User: The target is the SAM-dependent MTase TRM10-type domain-containing protein from Thermoprotei.

Target sequence: MNKKRGIKIIVENLEESISKWLYIEYKNLARLVGKENVLFTNIKGEYEYRCMKKITDNVFKESISSLTFKESRLIVLDPDACEPLKTTDFTGDTIVLIGGIMGDFPPKHRTRLEISSKIKNENFKEVIFRNLGSGQFPIDMAGLVALMVFNGTELEKIDIIYGLEIEVGKNNSIYLPYAYPLIEGKPAISEEEIEYLKKRIIEDEINLIINQG

Starting minibinder: SSVDIDDLVEKLLAANKRLVQRFKGDPKSLRNLFRDLIRTVLRRMGVPESQVEATVDQLIEAMKKKPEYIPL

Structure prediction before any mutation:
């Protein structure tokens, strides 16, 4: 009897460089779903490639458009898809594709323009498109939601907060206009991301001002 | 040598836009956050402490004259 495999997730990187903020989310995705279960594609820069290899060995310079998984169903997470992700979508050897983009607000439909048009149906056993409801999930949260559905929780049963406010000082907060699943009543955002927002994002802003000539 | 005020104003306008997009708070708190950011920049650029507040005020007045400035 074959043992059930863990979820397999491909992240197609779509940012020209990988910011510290994005790197933290990639790292947390790998922690949440298991580093052996995530593949990062389209990692073009040599520096970015070496940094990503610290997260997992599954780092590819090639885009998903150049990769072939003939025995796998591909589920493309696309906010513009007509149907939500369902537990029954995970049949056989299944891969979930997530676009590696820091979310835009308001949405710019970059997944459809940047990823969905690149998918070659002949490279997969089957390709289907699914949304995660009405909110925009950060990359690690999209992966977590996909994992929960893979494990048998229907999307509509997942508690989700829309918009997250993180206190960073007296009477100040950072507002993240994204969707976050709640785990044990708490948003699933990583502690490392919270620390980055509280302590490093202002410093990185200062460095941009001083060091750009 | 002297600080290039026009160049700094352009960089601070970009920072102002990002701050307004990323941070929530009452108007006084956001103004204080932005002013603290400017103070830190000036100190690291070597502006004497006695001149920091006046230079902050000068930079903010220059930014207010730009159409892309988002008031705090």
């Amino acid at each position: 009897m074959n043992k059930k495999r863990g979820i397999k997730i491909i992240v197609e990187n779509l940012e020209e460089s990988i910011s510290k903020w994005l790197y933290i989310e990639y790292k947390n995705l790998a922690r949440l779903v298991g580093k052996e279960n995530v593949l990062f594609t389209n990692i073009k820069g040599e520096y970015e490639y070496r940094c990503m290899k610290k997260i997992t060995d599954n780092v590819f310079k090639e885009s998903i458009s150049s990769l072939t998984f003939k025995e796998s169903r591909l589920i493309v997470l696309d906010p513009d898809a007509c149907e939500p992700l369902k537990t029954t979508d995970f049949t056989g050897d299944t891969i979930v594709l997530i676009g590696g983009i820091m979310g835009d607000f308001p949405p710019k439909h970059r997944t459809r323009l940047e990823i969905s048009s690149k998918i070659k149906n002949e490279n997969f056993k089957e390709v289907i498109f699914r949304n995660l409801g009405s909110g925009q999930f950060p990359i690690d949260m999209a992966g977590l939601v996909a994992l929960m559905v893979f494990n048998g929780t229907e999307l509509e049963k997942i508690d989700i907060i829309y918009g997250l406010e993180i206190e960073v000082g007296k009477n100040n907060s950072i507002y993240l206009p994204y969707a976050y699943p709640l785990i044990e009543g708490k948003p699933a955002i990583s502690e490392e991301e919270i620390e980055y927002l509280k302590k490093r994002i202002i410093e990185d802003e200062i460095n941009l001002i001083i060091n750009q000539g | 040598s002297s600080v290039d005020i026009d160049d700094l104003v352009e960089k601070l306008l970009a920072a102002n836009k990002r701050l307004v997009q990323r941070f929530k708070g009452d108007p006084k708190s956001l103004r204080n956050l932005f002013r603290d950011l400017i103070r830190t920049v000036l100190r690291r650029m070597g502006v004497p402490e006695s001149q920091v507040e006046a230079t902050v005020d000068q930079l903010i007045e220059a930014m207010k004259k730009k159409p892309e400035y988002i008031p705090l």

Advisor: All structures and effects here are computed, not measured, with each outcome reflecting how a model rates the predicted interface.

User: What do the binder mutations A15→I and R22→H do together?

Advisor: In helix 1, A15 lies against the target's E205 and I209, while R22 forms a salt bridge with E205 and a backbone hydrogen bond with Y175. The variant ranks worse than the starting design, which remains the reference. It has no reliable placement on the target, so crowding at 15 and loss of charge at 22 are only possible causes.

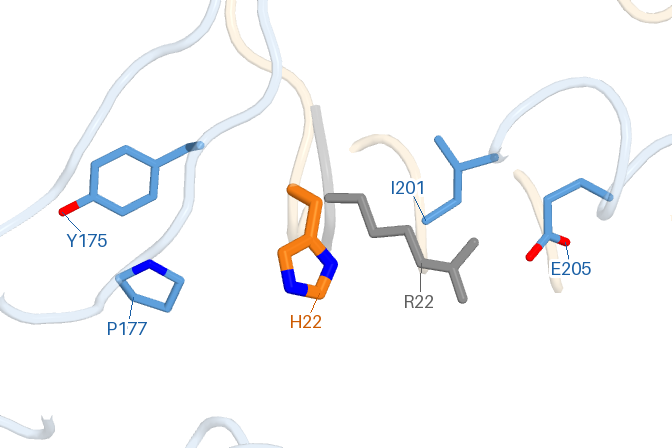
R22→H near target Y175, I201 and E205, with the old side chain gray, the new one orange and target residues blue. The close-ups each come from a single predicted structure, whose polar contacts are dashed; only those that persist from model to model count as bonds in the text.

User: What about L8→F with R44→F?

Advisor: L8 in helix 1 grazes target I209. R44 in helix 2 pairs with target E203 and rests on I206 and I210. Predicted affinity falls. The binding geometry is uncertain, though phenylalanine cannot keep the salt bridge, and either ring might fit awkwardly.

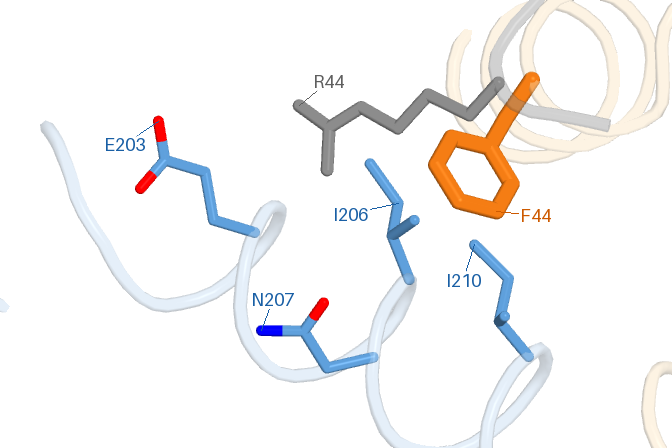
R44→F beside target E203, I206, N207 and I210.

User: How does G25→L with L33→I fare?

Advisor: G25, in the binder's loop, lightly contacts target N171, and L33 in helix 2 sits against target I202. This is a far poorer predicted binder, with no dependable pose. The loop may need glycine's flexibility, or isoleucine's branching near the backbone may disturb the helix.

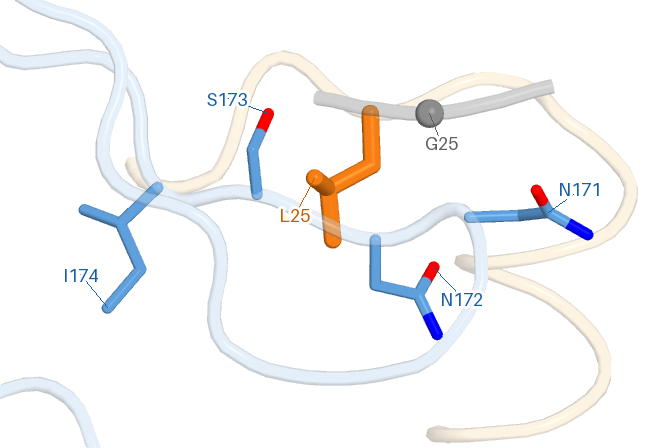
G25→L laid onto the reference pose, near target N171, N172, S173 and I174.

User: And F23→Q combined with R44→F?

Advisor: The loop's F23 nestles against target V168, I174 and I202, while R44 has its salt bridge to target E203 and touches I206 and I210. The variant scores far below the reference and cannot be placed with confidence. A polar glutamine plausibly suits that hydrophobic patch badly, although its effect is not separated from that of R44→F.

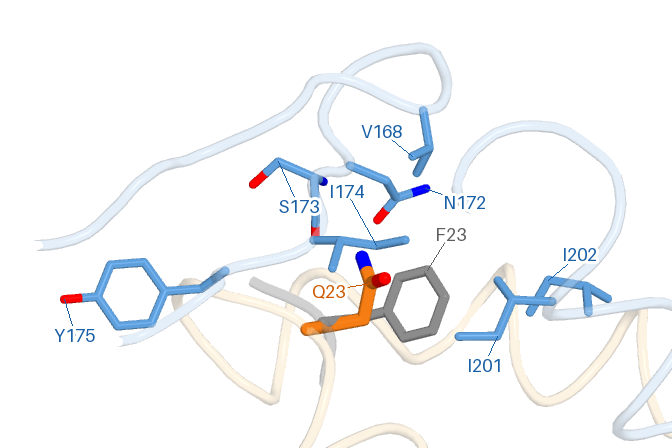
F23→Q overlaid on the reference pose, with target residues including V168, I174 and I202.

User: What happens with K24→L and L37→K?

Advisor: The loop's K24 hydrogen-bonds through its backbone to target S173 and leans on Y175. L37 in helix 2 meets target E205 and I206. The result is a large predicted loss, without a trustworthy pose. Burying a charge beside target I206 could be costly, and so could removing the loop's lysine.

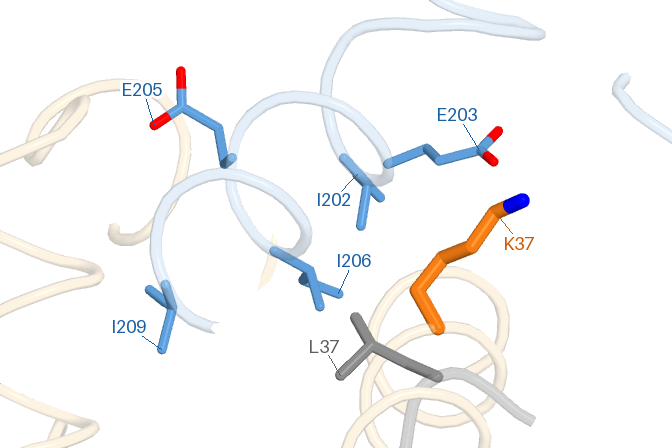
L37→K among target I202, E203, E205, I206 and I209.

User: What about R22→S with R44→N?

Advisor: These arginines form salt bridges, R22 with target E205 and R44 with target E203. Predicted affinity rises sharply, and this variant becomes the reference.

The binder shifts on the target. S22 only brushes target S19, W21 and M102, and N44 rests on target I210. Binder R18 gains contact with target L208, and binder L19 with target E205. Binder F23 leaves target V168 and I202 and reaches W21, while binder K24 loses its backbone pairing with target S173. Shorter side chains may permit a better overall fit, but neither mutation can be credited alone.

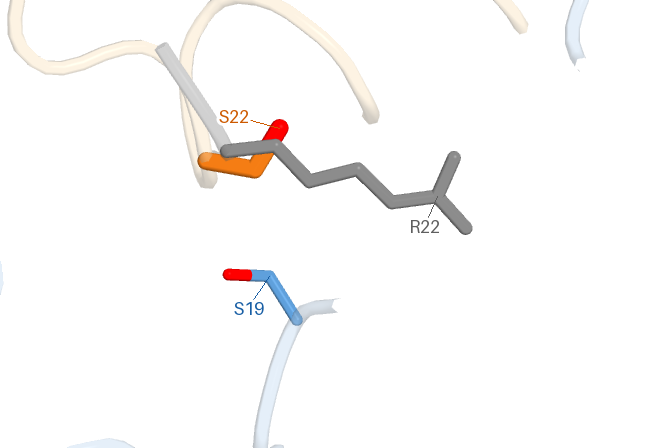
R22→S near target S19, with the earlier binder laid onto the new pose.

User: On that reference, what do A15→S and N16→Q do?

Advisor: Both sit in helix 1, where A15 now only skims target E205 and I209, and N16 has no lasting target contact. The variant ranks better, so both mutations carry forward. S15 hydrogen-bonds to target E205, while Q16 still has no steady partner. A small hydroxyl donating to the carboxylate is a plausible reason, though Q16 could contribute indirectly.

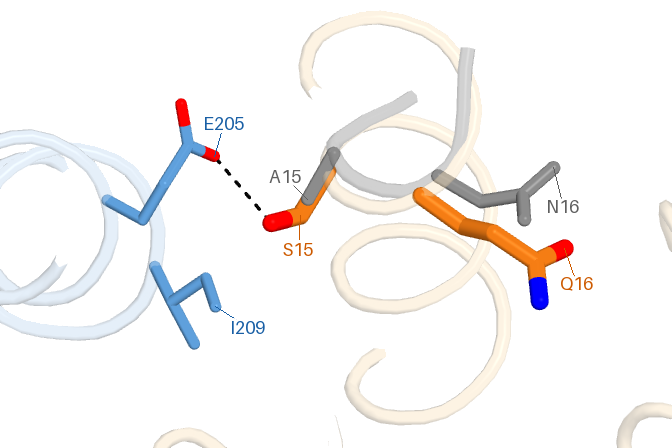
A15→S and N16→Q with target E205 and I209.

User: How about S22→M and T40→L?

Advisor: S22 lies at the fringe of target S19, W21 and M102, and T40 in helix 2 contacts target I206. This variant ranks far worse. M22 reaches target I201, L40 stays on I206, and the pose moves. Binder K11 trades a hydrogen bond to the target backbone at I209 for one at Q212, and binder K24 loses target W21 and M102. The larger side chains may push the loop out of position.

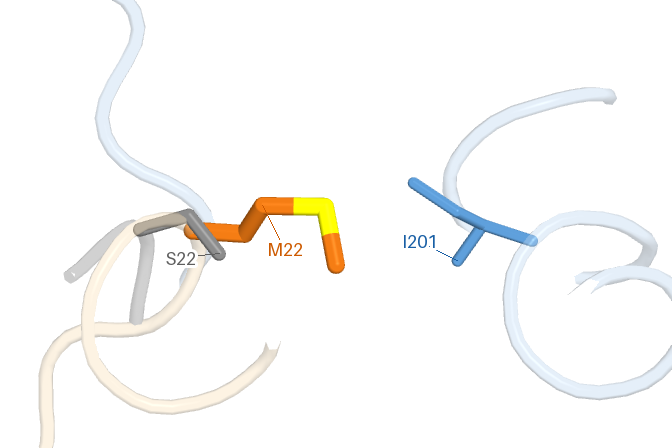
S22→M beside target I201, with the earlier binder superposed on the new pose.

User: What follows from K24→L with G25→M?

Advisor: In the reference, K24 lies along target W21, M102 and Y178, forms a salt bridge with E25, and hydrogen-bonds through its backbone to Y178. G25 grazes target W21 and the stretch from I174 to P177. Predicted affinity falls steeply, and no reliable pose emerges. Leucine cannot pair with target E25, and methionine may crowd the loop.

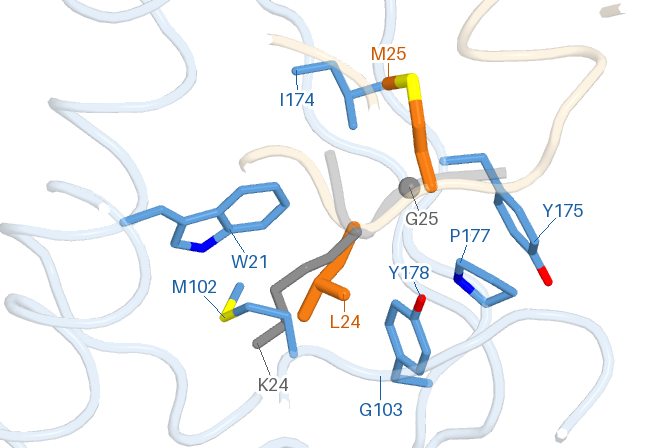
K24→L and G25→M, with target residues including W21, M102, Y175 and Y178.

User: And V20→A with D36→N?

Advisor: V20 in helix 1 makes no consistent target contact, and D36 in helix 2 hydrogen-bonds to target N172. This is a better predicted binder and becomes the reference. A20 likewise lacks a steady contact, while N36 lies against target I202 instead of bonding to N172. A neutral amide may be easier to seat by a hydrophobic residue than a charge, though A20 may also matter.

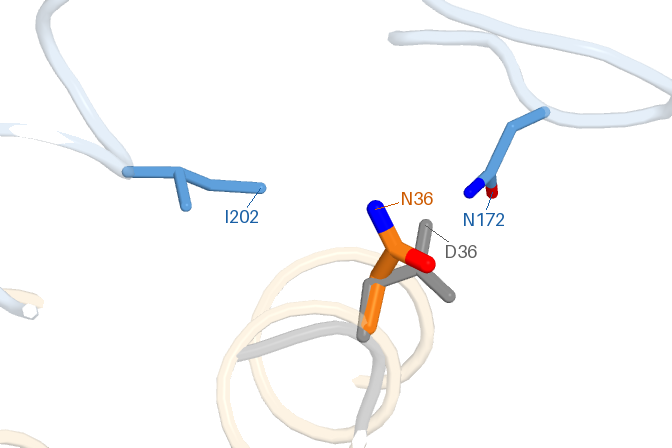
D36→N with target N172 and I202.

User: What do F23→H and N36→L give?

Advisor: The loop's F23 sits against target W21, I174 and I201, and N36 against target I202. They give a large predicted loss. H23 keeps only faint contact with target W21 and I174. L36 touches target N172 and I202, and binder L37 also gains I202. The added helix contacts apparently fail to offset a smaller, more polar ring in the hydrophobic patch, although L36 could itself be unfavorable.

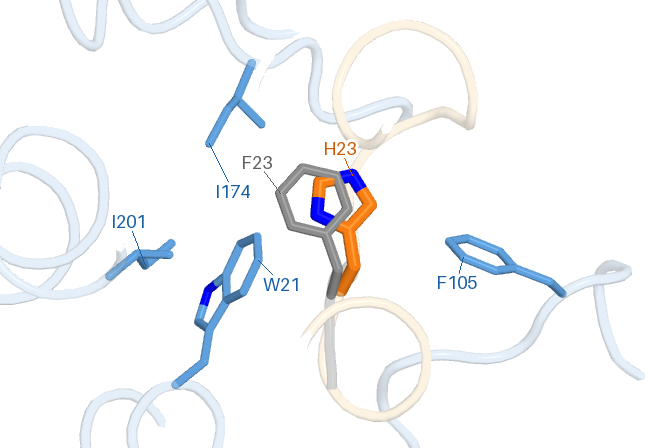
F23→H among target W21, F105, I174 and I201.

User: What about K24→L paired with D26→V?

Advisor: K24 engages target W21, E25, M102 and Y178. Its loop neighbor D26 rests on target Y175, and their backbones share a hydrogen bond. The variant scores far below the reference, with its placement unresolved. Every variant containing K24→L fares badly, which suggests that lysine matters, but each includes another mutation. Here valine might also distort the backbone pairing.

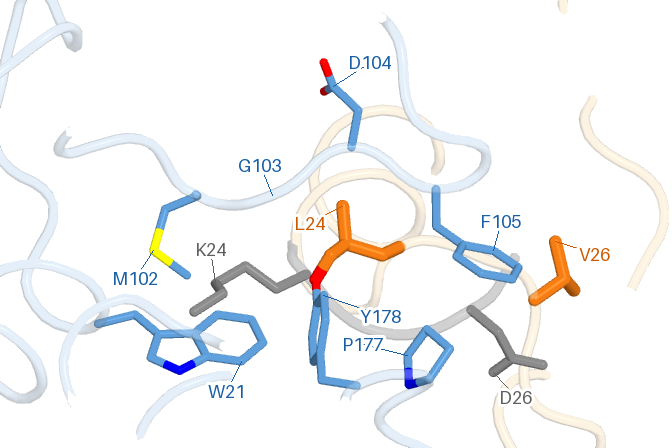
K24→L and D26→V near target W21, M102, F105 and Y178.

User: How does L12→V with F23→A compare?

Advisor: L12 in helix 1 just reaches target I209, while F23 contacts target W21, I174 and I201. It is a much poorer predicted binder. There is no dependable pose to inspect, but alanine would probably leave the ring's space unfilled, consistent with the other losses involving F23.

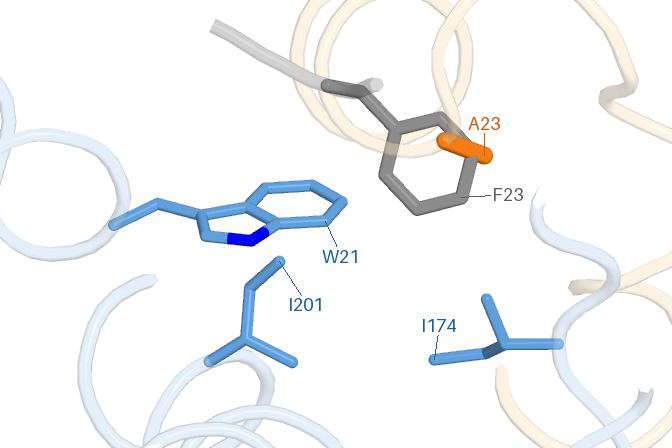
F23→A with target W21, I174 and I201.

User: And S15→I with L37→W?

Advisor: S15 hydrogen-bonds to target E205 and touches I209, and L37 fits against target E205, I206 and I209. The variant ranks far worse, and its new contacts are uncertain. Isoleucine removes the hydroxyl, and both mutations add bulk against the same target helix, where room is probably limited.

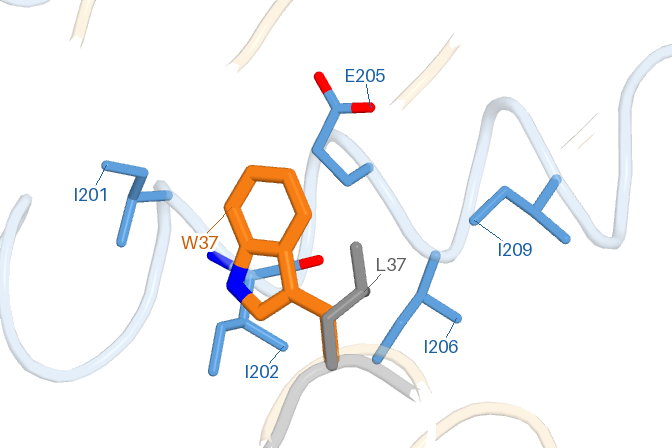
L37→W laid onto the reference pose, near target I201, I202, E205, I206 and I209.

User: What is the effect of L8→F with G25→A?

Advisor: L8 has a glancing contact with target I209, as G25 does with target W21 and I174 through P177. Predicted affinity falls a long way. F8 settles onto target I209 and A25 keeps only light contacts. Binder K24, however, loses its packing against target W21 and Y178 and its salt bridge to E25, and ends up near the target's positively charged R110. Even a methyl group at 25 may displace the neighboring lysine, though F8 is not ruled out.

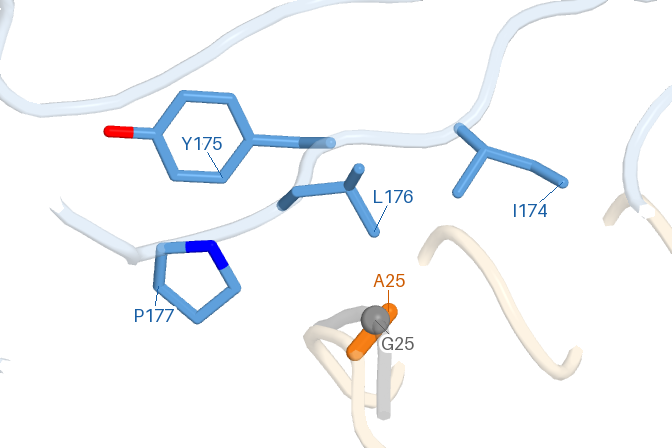
G25→A beside target I174, Y175, L176 and P177.

User: What about L33→F and M45→R?

Advisor: In helix 2, L33 contacts target I201 and I202, and M45 has no persistent target contact. The variant scores far below the reference. F33 keeps the same partners and R45 brushes target I209, so the contacts do not explain the loss.

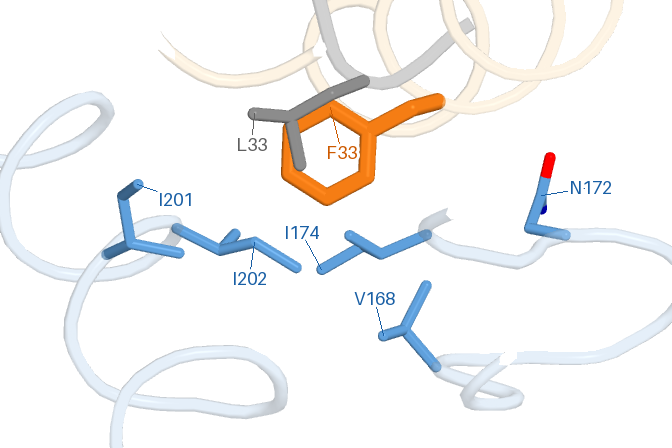
L33→F among target V168, N172, I174, I201 and I202.

User: Which design ranks best overall?

Advisor: The one carrying A15→S, N16→Q, V20→A, R22→S, D36→N and R44→N. It is a far better predicted binder than the start, with a confidently modelled interface.

Final sequence: SSVDIDDLVEKLLASQKRLAQSFKGDPKSLRNLFRNLIRTVLRNMGVPESQVEATVDQLIEAMKKKPEYIPL

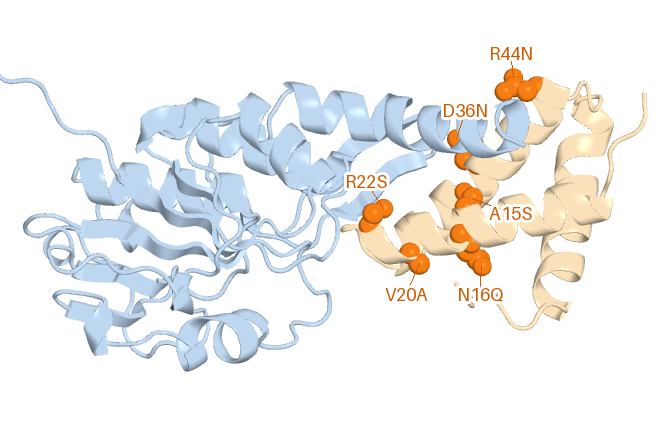
The whole final complex, with the target pale blue, the binder pale orange and side chains that differ from the start as orange spheres.

User: What does this target want from a binder?

Advisor: The predictions favor moderately sized side chains against the target's isoleucine-rich helix, from I201 to I210. Binder L19, L33, L37 and V41 supply hydrophobic contact, joined by neutral N36, T40 and N44. Target E205 takes a hydrogen bond from binder S15 and a salt bridge from binder R18, while binder K11 bonds to the target backbone at I209 and Q212.

In the binder's loop, they favor a hydrophobic ring at 23 for target W21, I174 and I201, lysine at 24 to lie along target W21 and Y178 and pair with E25, glycine at 25, and a backbone at 26 that pairs with target Y175.

Short polar residues at binder positions 22 and 44 are jointly preferred to the arginines, despite the lost salt bridges. The predictions disfavor replacing binder F23, K24 or G25, putting bulkier residues at 15, 33 or 37, and placing a charge at 37. Because the mutations all come in pairs, each single-position preference remains an inference.